The starting design is an 82-residue helical minibinder that rests its second and third helices against strands and loops of a DUF4258 domain-containing protein from Gammaproteobacteria.

Target sequence: MKKNNPQGTVVFTLSEYTARKIINDLAENHTDRIRWSKHIKERMLERGVTTGQVLALLKSKRSVFREGPYLEINGDWKFNIKGMAAGSIIELSVAIKNHNDNPTSILITVWVH

Starting binder sequence: MSAEDNRRVEAAIAEQARLLEALRAGLRQGASRAEQMRLMLAFQAASERADAYDLTEDQDRRASEYQVIFVNIFDEVERVFN

Modelled complex:
Amino acid sequence: MKKNNPQGTVVFTLSEYTARKIINDLAENHTDRIRWSKHIKERMLERGVTTGQVLALLKSKRSVFREGPYLEINGDWKFNIKGMAAGSIIELSVAIKNHNDNPTSILITVWVH
Amino acid sequence: MSAEDNRRVEAAIAEQARLLEALRAGLRQGASRAEQMRLMLAFQAASERADAYDLTEDQDRRASEYQVIFVNIFDEVERVFN
């Protein structure tokens, strides 16, 4: 049973739904605001994951959250999403900066299942 | 959505469920990697067919639940048999 939140309780929780909408929009419309860390580029090369696969997962309406979103000390919201892209199940670790105001994503790492 | 579109969506969602059970059964029985891949690709194709339409809340819920099962299917089978 859902309880009423007390007045004055501040909930700045980034929901899975909102996080997915943000990364969907970034991948569809604002790729210049997606940062590809050095680490994810190294993992992509090492593990045979293409840019197209990563973007497909970011665009997916059916991506599954494996961790988070969690609020990090630096104010970023971090989460892992998982899904199938081009025949492989991959998982991404993603951070969103400024989720309420022109959000930017940082792609942290990727692995193949 | 038209009645025909709804039938196509329901068929695609039902196919997702069927393919998940086939994949579970195959994994328990040691199905080849090629057969596993065939079932996985078929599941994703059915998911994409359903997503070509605007789903009802109930349809969307079922599709999402099947996706959770799907992406975790190898972990599920490993836990059961280890």

On binder helix 2, M40, L41 and Q44 gather around target M84, with M40 also reaching target I89, while D51 lies against target K61 and forms a salt bridge with target R62. On helix 3, D60, S64 and Q67 also engage R62. Further along, binder V68, F70 and V71 cover a patch formed by target V64, K82 and M84, binder N72 hydrogen-bonds to target R66, and binder D75 pairs with target K82.

All structures here are computed, and every binding outcome is a prediction from a modeled interface, not a measurement. Each mutant is made from and compared with the reference, the best design so far, which is initially the starting design.

F74L+F81H is predicted to boost binding. On binder helix 3, F74 only grazes target I89, whereas L74 packs against it; position 81 has no lasting target contact with either side chain. Binder E78 gains a salt bridge to target K82 and a hydrogen bond to target H113, and binder V71 gains contact with target R66 while losing its backbone hydrogen bond to K82. Leucine may fit better beside I89, but neither substitution is tested alone. This mutant becomes the reference.

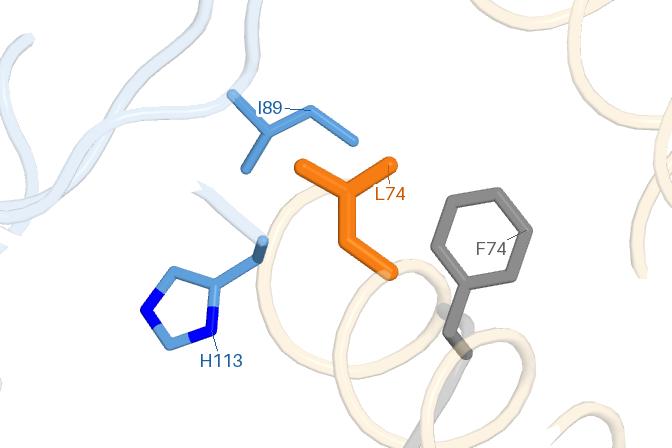
F74L is shown near target I89 and H113, with the old side chain in gray, the new one in orange and target residues in blue. Each close-up shows one of several predicted models, with close polar atoms joined by dashes; the text goes by what most predictions agree on, which may be fewer bonds.

M40L+V71F is predicted to diminish binding sharply. In the reference, binder M40 lightly brushes target M84 and I89, while V71 nestles among target V64, R66 and K82. The mutant cannot be placed reliably on the target, so its contacts are unknown. Phenylalanine may be too bulky for the valine's site, although M40L could contribute.

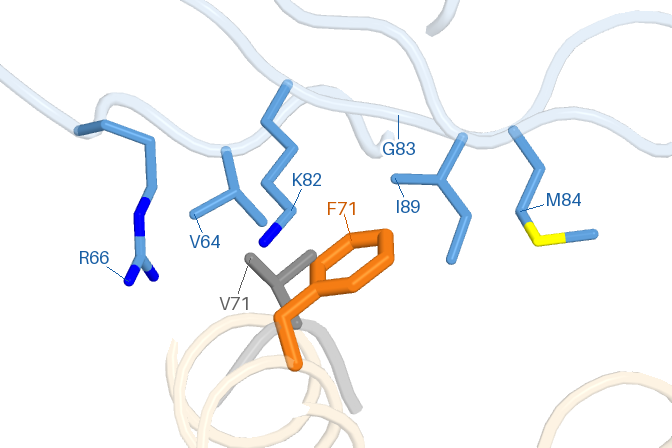
V71F is shown among target V64, R66, K82, M84 and I89.

V71E+L74M is also predicted to diminish binding greatly, and gives no dependable bound arrangement. Glutamate puts a charge where binder V71 meets target V64, R66 and K82, and flexible methionine replaces the leucine against target I89. Losing nonpolar packing at 71 may outweigh any attraction to the basic neighbors, but the two effects cannot be separated.

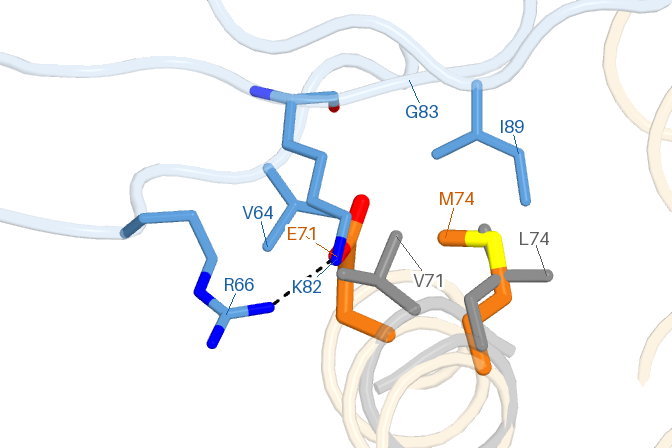
V71E and L74M are shown with target V64, R66, K82 and I89.

On its own, S64W is predicted to diminish binding severely. Binder S64 hydrogen-bonds to target R62; tryptophan instead lies against target R20 and R62, and binder Q67 gains a hydrogen bond to the R62 backbone. The added contacts do not compensate, suggesting that a small polar group suits this spot better than a large ring.

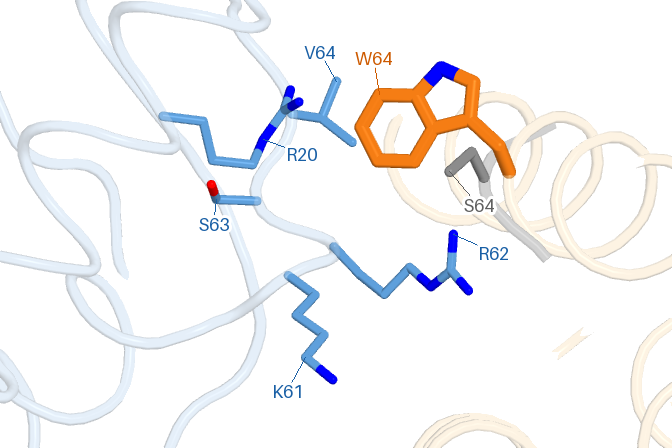
S64W is shown with target R20, K61, R62 and V64.

E78S is predicted to diminish binding. Binder E78 forms a salt bridge with target K82 and both hydrogen-bonds to and rests on target H113. Serine retains only a glancing contact with H113, probably because it is too short and lacks the charge to pair with lysine.

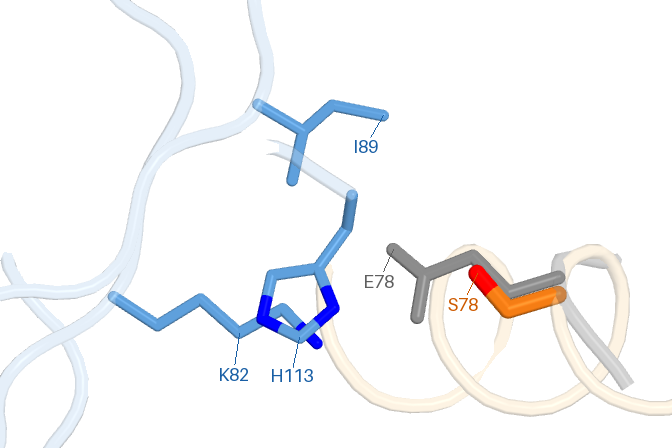
E78S is shown near target K82, I89 and H113.

The single substitution V71A is predicted to diminish binding drastically. Alanine lacks the branching methyl groups with which binder V71 contacts target V64, R66 and K82, and the model no longer settles on a trustworthy placement. Nonpolar filling of this site therefore appears central to seating helix 3 on the target's strands.

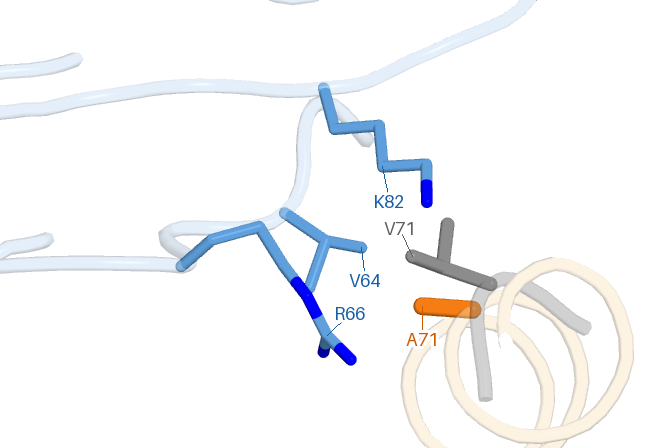
V71A is shown beside target V64, R66 and K82.

D75T is predicted to diminish binding. Binder D75 makes salt bridges to both target R66 and K82, whereas threonine offers just a hydrogen bond to K82. A neutral hydroxyl seems a poor replacement for a carboxylate between these positive charges.

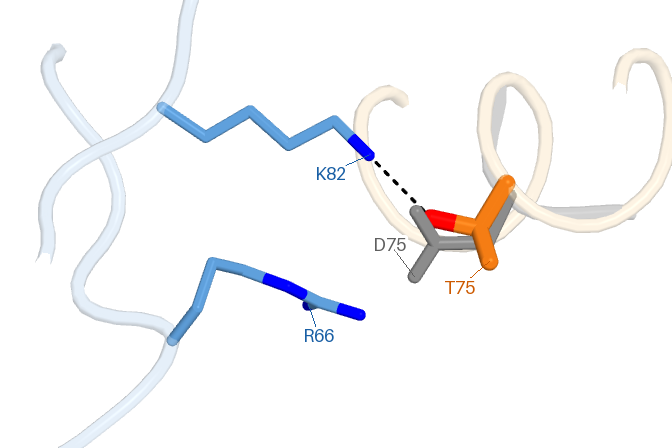
D75T is shown with target R66 and K82.

With D60G, predicted binding is essentially unchanged, and the reference is kept. The salt bridge from binder D60 to target R62 gives way to a faint contact. That bridge may add little net benefit, perhaps because binder D51 also pairs with the arginine.

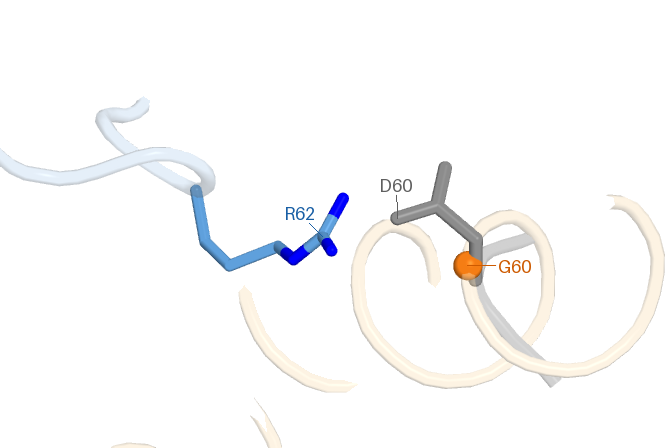
D60G is shown beside target R62.

L41I is predicted to boost binding. On binder helix 2, leucine contacts target M84; isoleucine keeps that contact and also reaches G87 in a target loop. Moving the branch point nearer the backbone plausibly improves the fit without changing size or nonpolar character. The substitution joins F74L+F81H in the new reference.

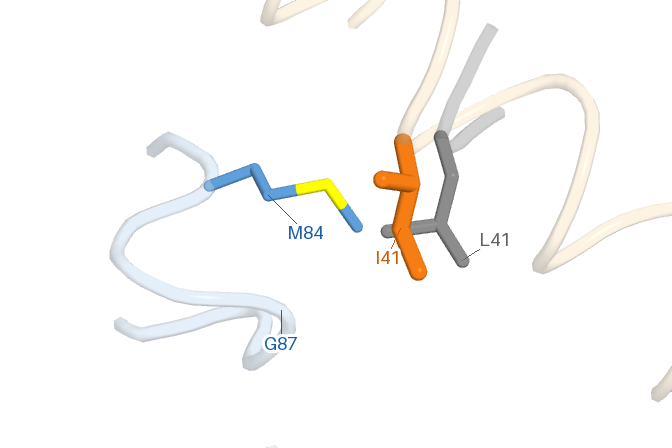
L41I is shown with target M84 and G87.

The charge reversal E78R is predicted to diminish binding. Binder R78 still leans on target H113, but the salt bridge to target K82 is gone, and a hydrogen bond gained between binder N72 and target R66 does not make up for it. As with serine, the likely cost is the missing negative charge.

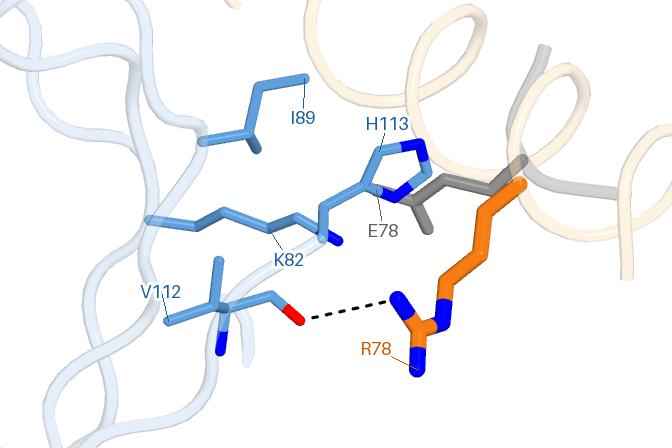
E78R is shown near target K82, I89, V112 and H113.

A34D+L74F is predicted to diminish binding substantially. Position 34, on binder helix 2, makes no persistent target contact before or after, while restoring F74 loosens that position's contact with target I89. Binder M40 picks up I89 and V71 regains its backbone hydrogen bond to target K82, but binder I41, A63 and Q67 lose their packing on target M84, R62 and V64, respectively. This fits a preference for leucine at 74, though an indirect effect of A34D remains possible.

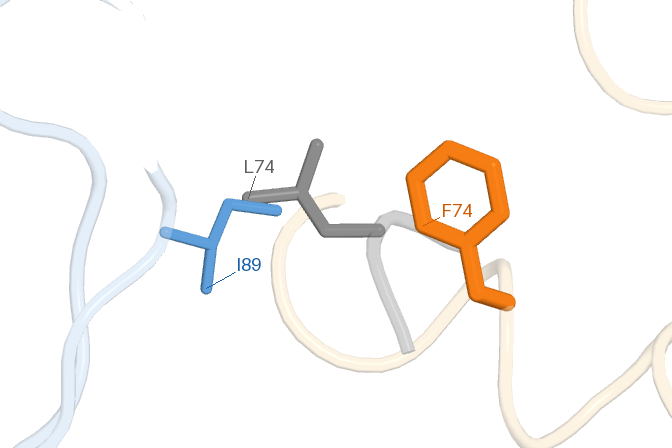
L74F is shown near target I89, with the old binder superimposed on the new pose.

E57P leaves predicted binding about where it was and is not carried forward. Neither glutamate nor proline at this position engages the target consistently. Proline often disrupts helices, but may be tolerated this early in binder helix 3.

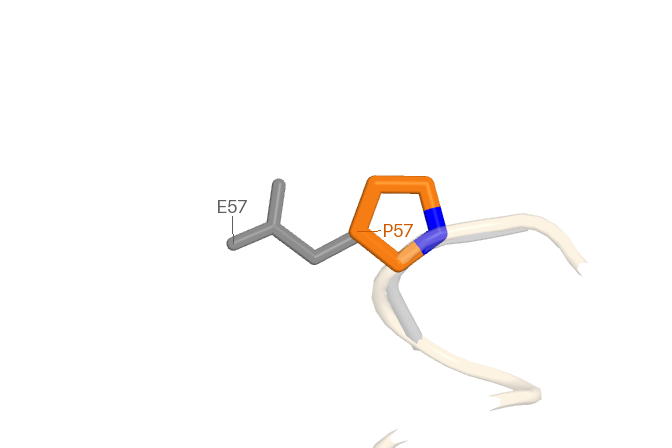
E57P is shown with no target residue close enough to draw.

Together, L55M+D75S is predicted to diminish binding strongly. Binder loop residue 55 only skims target R62 in either form, while S75 trades the salt bridges to target R66 and K82 for a hydrogen bond to K82. Binder D60 gains a backbone hydrogen bond to R62 and N72 a hydrogen bond to R66, but binder A63 and Q67 lose contact with target R62 and V64, respectively. Given D75T, the lost charge is a likely contributor.

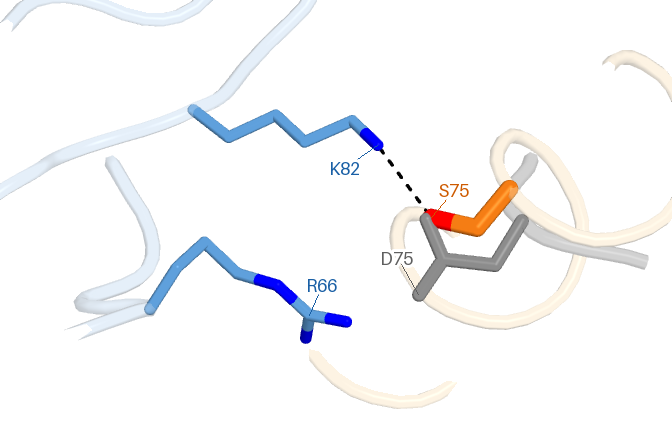
D75S is shown with target R66 and K82.

D60E is predicted to diminish binding. The longer glutamate keeps the salt bridge to target R62 and adds one to target K61, which binder D51 now also touches. However, binder Q67 comes away from target V64. The extra ion pair may be gained at the expense of more useful packing.

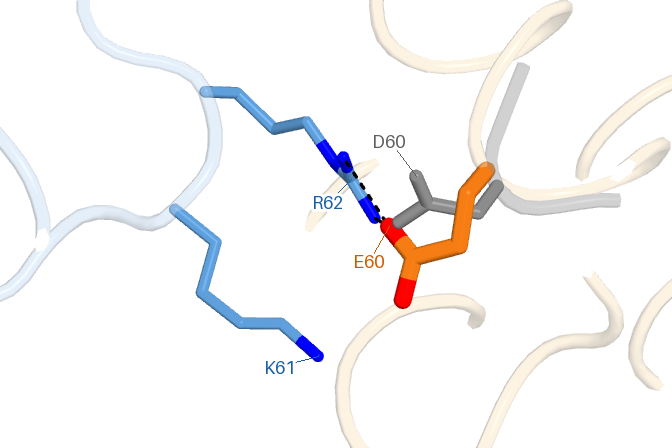
D60E is shown near target K61 and R62.

At the same position, D60H is likewise predicted to diminish binding. Histidine replaces the salt bridge to target R62 with a hydrogen bond and side-chain packing. Because glycine is tolerated and glutamate is not, added size explains the pattern at binder position 60 more plausibly than lost charge.

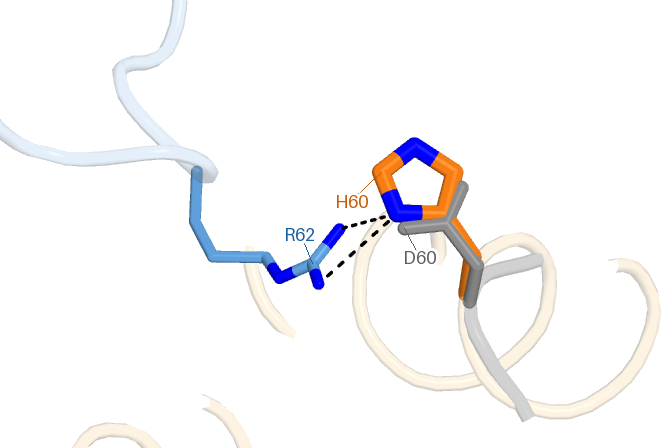
D60H is shown beside target R62.

D75N is predicted to diminish binding by a wide margin. Asparagine closely matches aspartate in shape, yet the salt bridges to target R66 and K82 are reduced to a hydrogen bond with K82; elsewhere, binder D51 gains contact with target K61. This points to charge as the key property at 75, although the contacts do not explain why the penalty exceeds that of threonine.

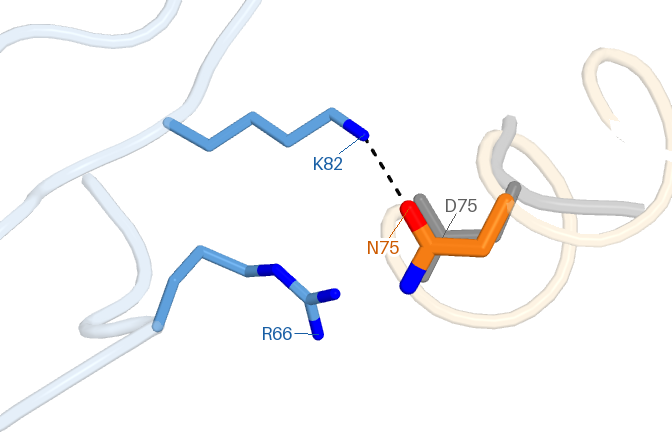
D75N is shown with target R66 and K82.

I41Y+E78K is predicted to diminish binding steeply. Binder Y41 preserves the contacts with target M84 and G87 and adds a hydrogen bond to the G87 backbone. Binder K78 touches and hydrogen-bonds to target H113, and N72 gains a hydrogen bond to target R66, but the salt bridge to target K82 disappears. The charge reversal probably hurts, as in E78R; the tyrosine's share is unresolved.

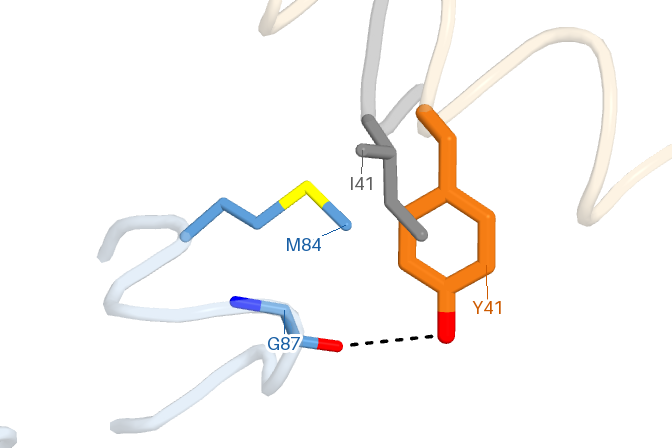
I41Y is shown with target M84 and G87.

Q44L+Q67D is predicted to diminish binding greatly. In the reference, binder Q44 lies on target M84 and Q67 spans target R62 and V64. The mutant's position on the target is too uncertain to assign contacts. Aspartate may be too short and too polar to cover V64, but either substitution could be responsible.

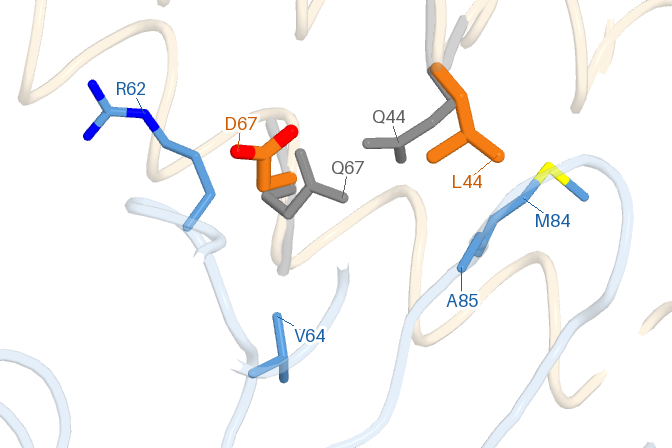
Q44L and Q67D are shown with target R62, V64, M84 and A85, with the mutant superimposed on the earlier design's pose.

The best design overall carries L41I+F74L+F81H. Its interface is modeled with confidence, and the combination is predicted to boost binding greatly over the starting design.

Final binder sequence: MSAEDNRRVEAAIAEQARLLEALRAGLRQGASRAEQMRLMIAFQAASERADAYDLTEDQDRRASEYQVIFVNILDEVERVHN

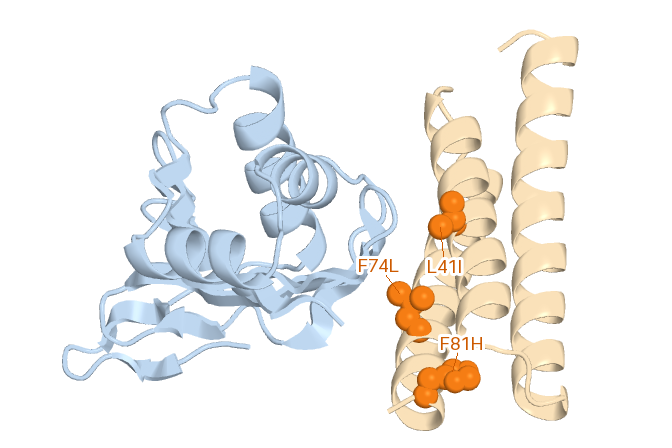
The final complex is shown with the target in pale blue, the binder in pale orange and side chains that differ from the start as orange spheres.

The predictions favor a binder that combines closely fitted aliphatic side chains with acids facing the target's basic strand residues. On helix 3, that means valine at 71 against target V64, R66 and K82, aspartate at 75 bridging R66 and K82, and glutamate at 78 reaching target K82 and H113. Leucine at 74 against target I89 also appears favorable, though it is never tested in isolation. On helix 2, isoleucine at 41 is preferred to leucine over target M84 and G87, with binder M40 and Q44 also covering M84. Around target R62, the favored design keeps binder D51, a small polar S64 and a Q67 that extends to target V64, while position 60 tolerates aspartate or glycine. The predictions argue against shrinking V71, and less directly against enlarging or charging it, as well as against neutralizing D75, removing or reversing the charge of E78, and adding bulk at 60 or 64, even when doing so creates new contacts.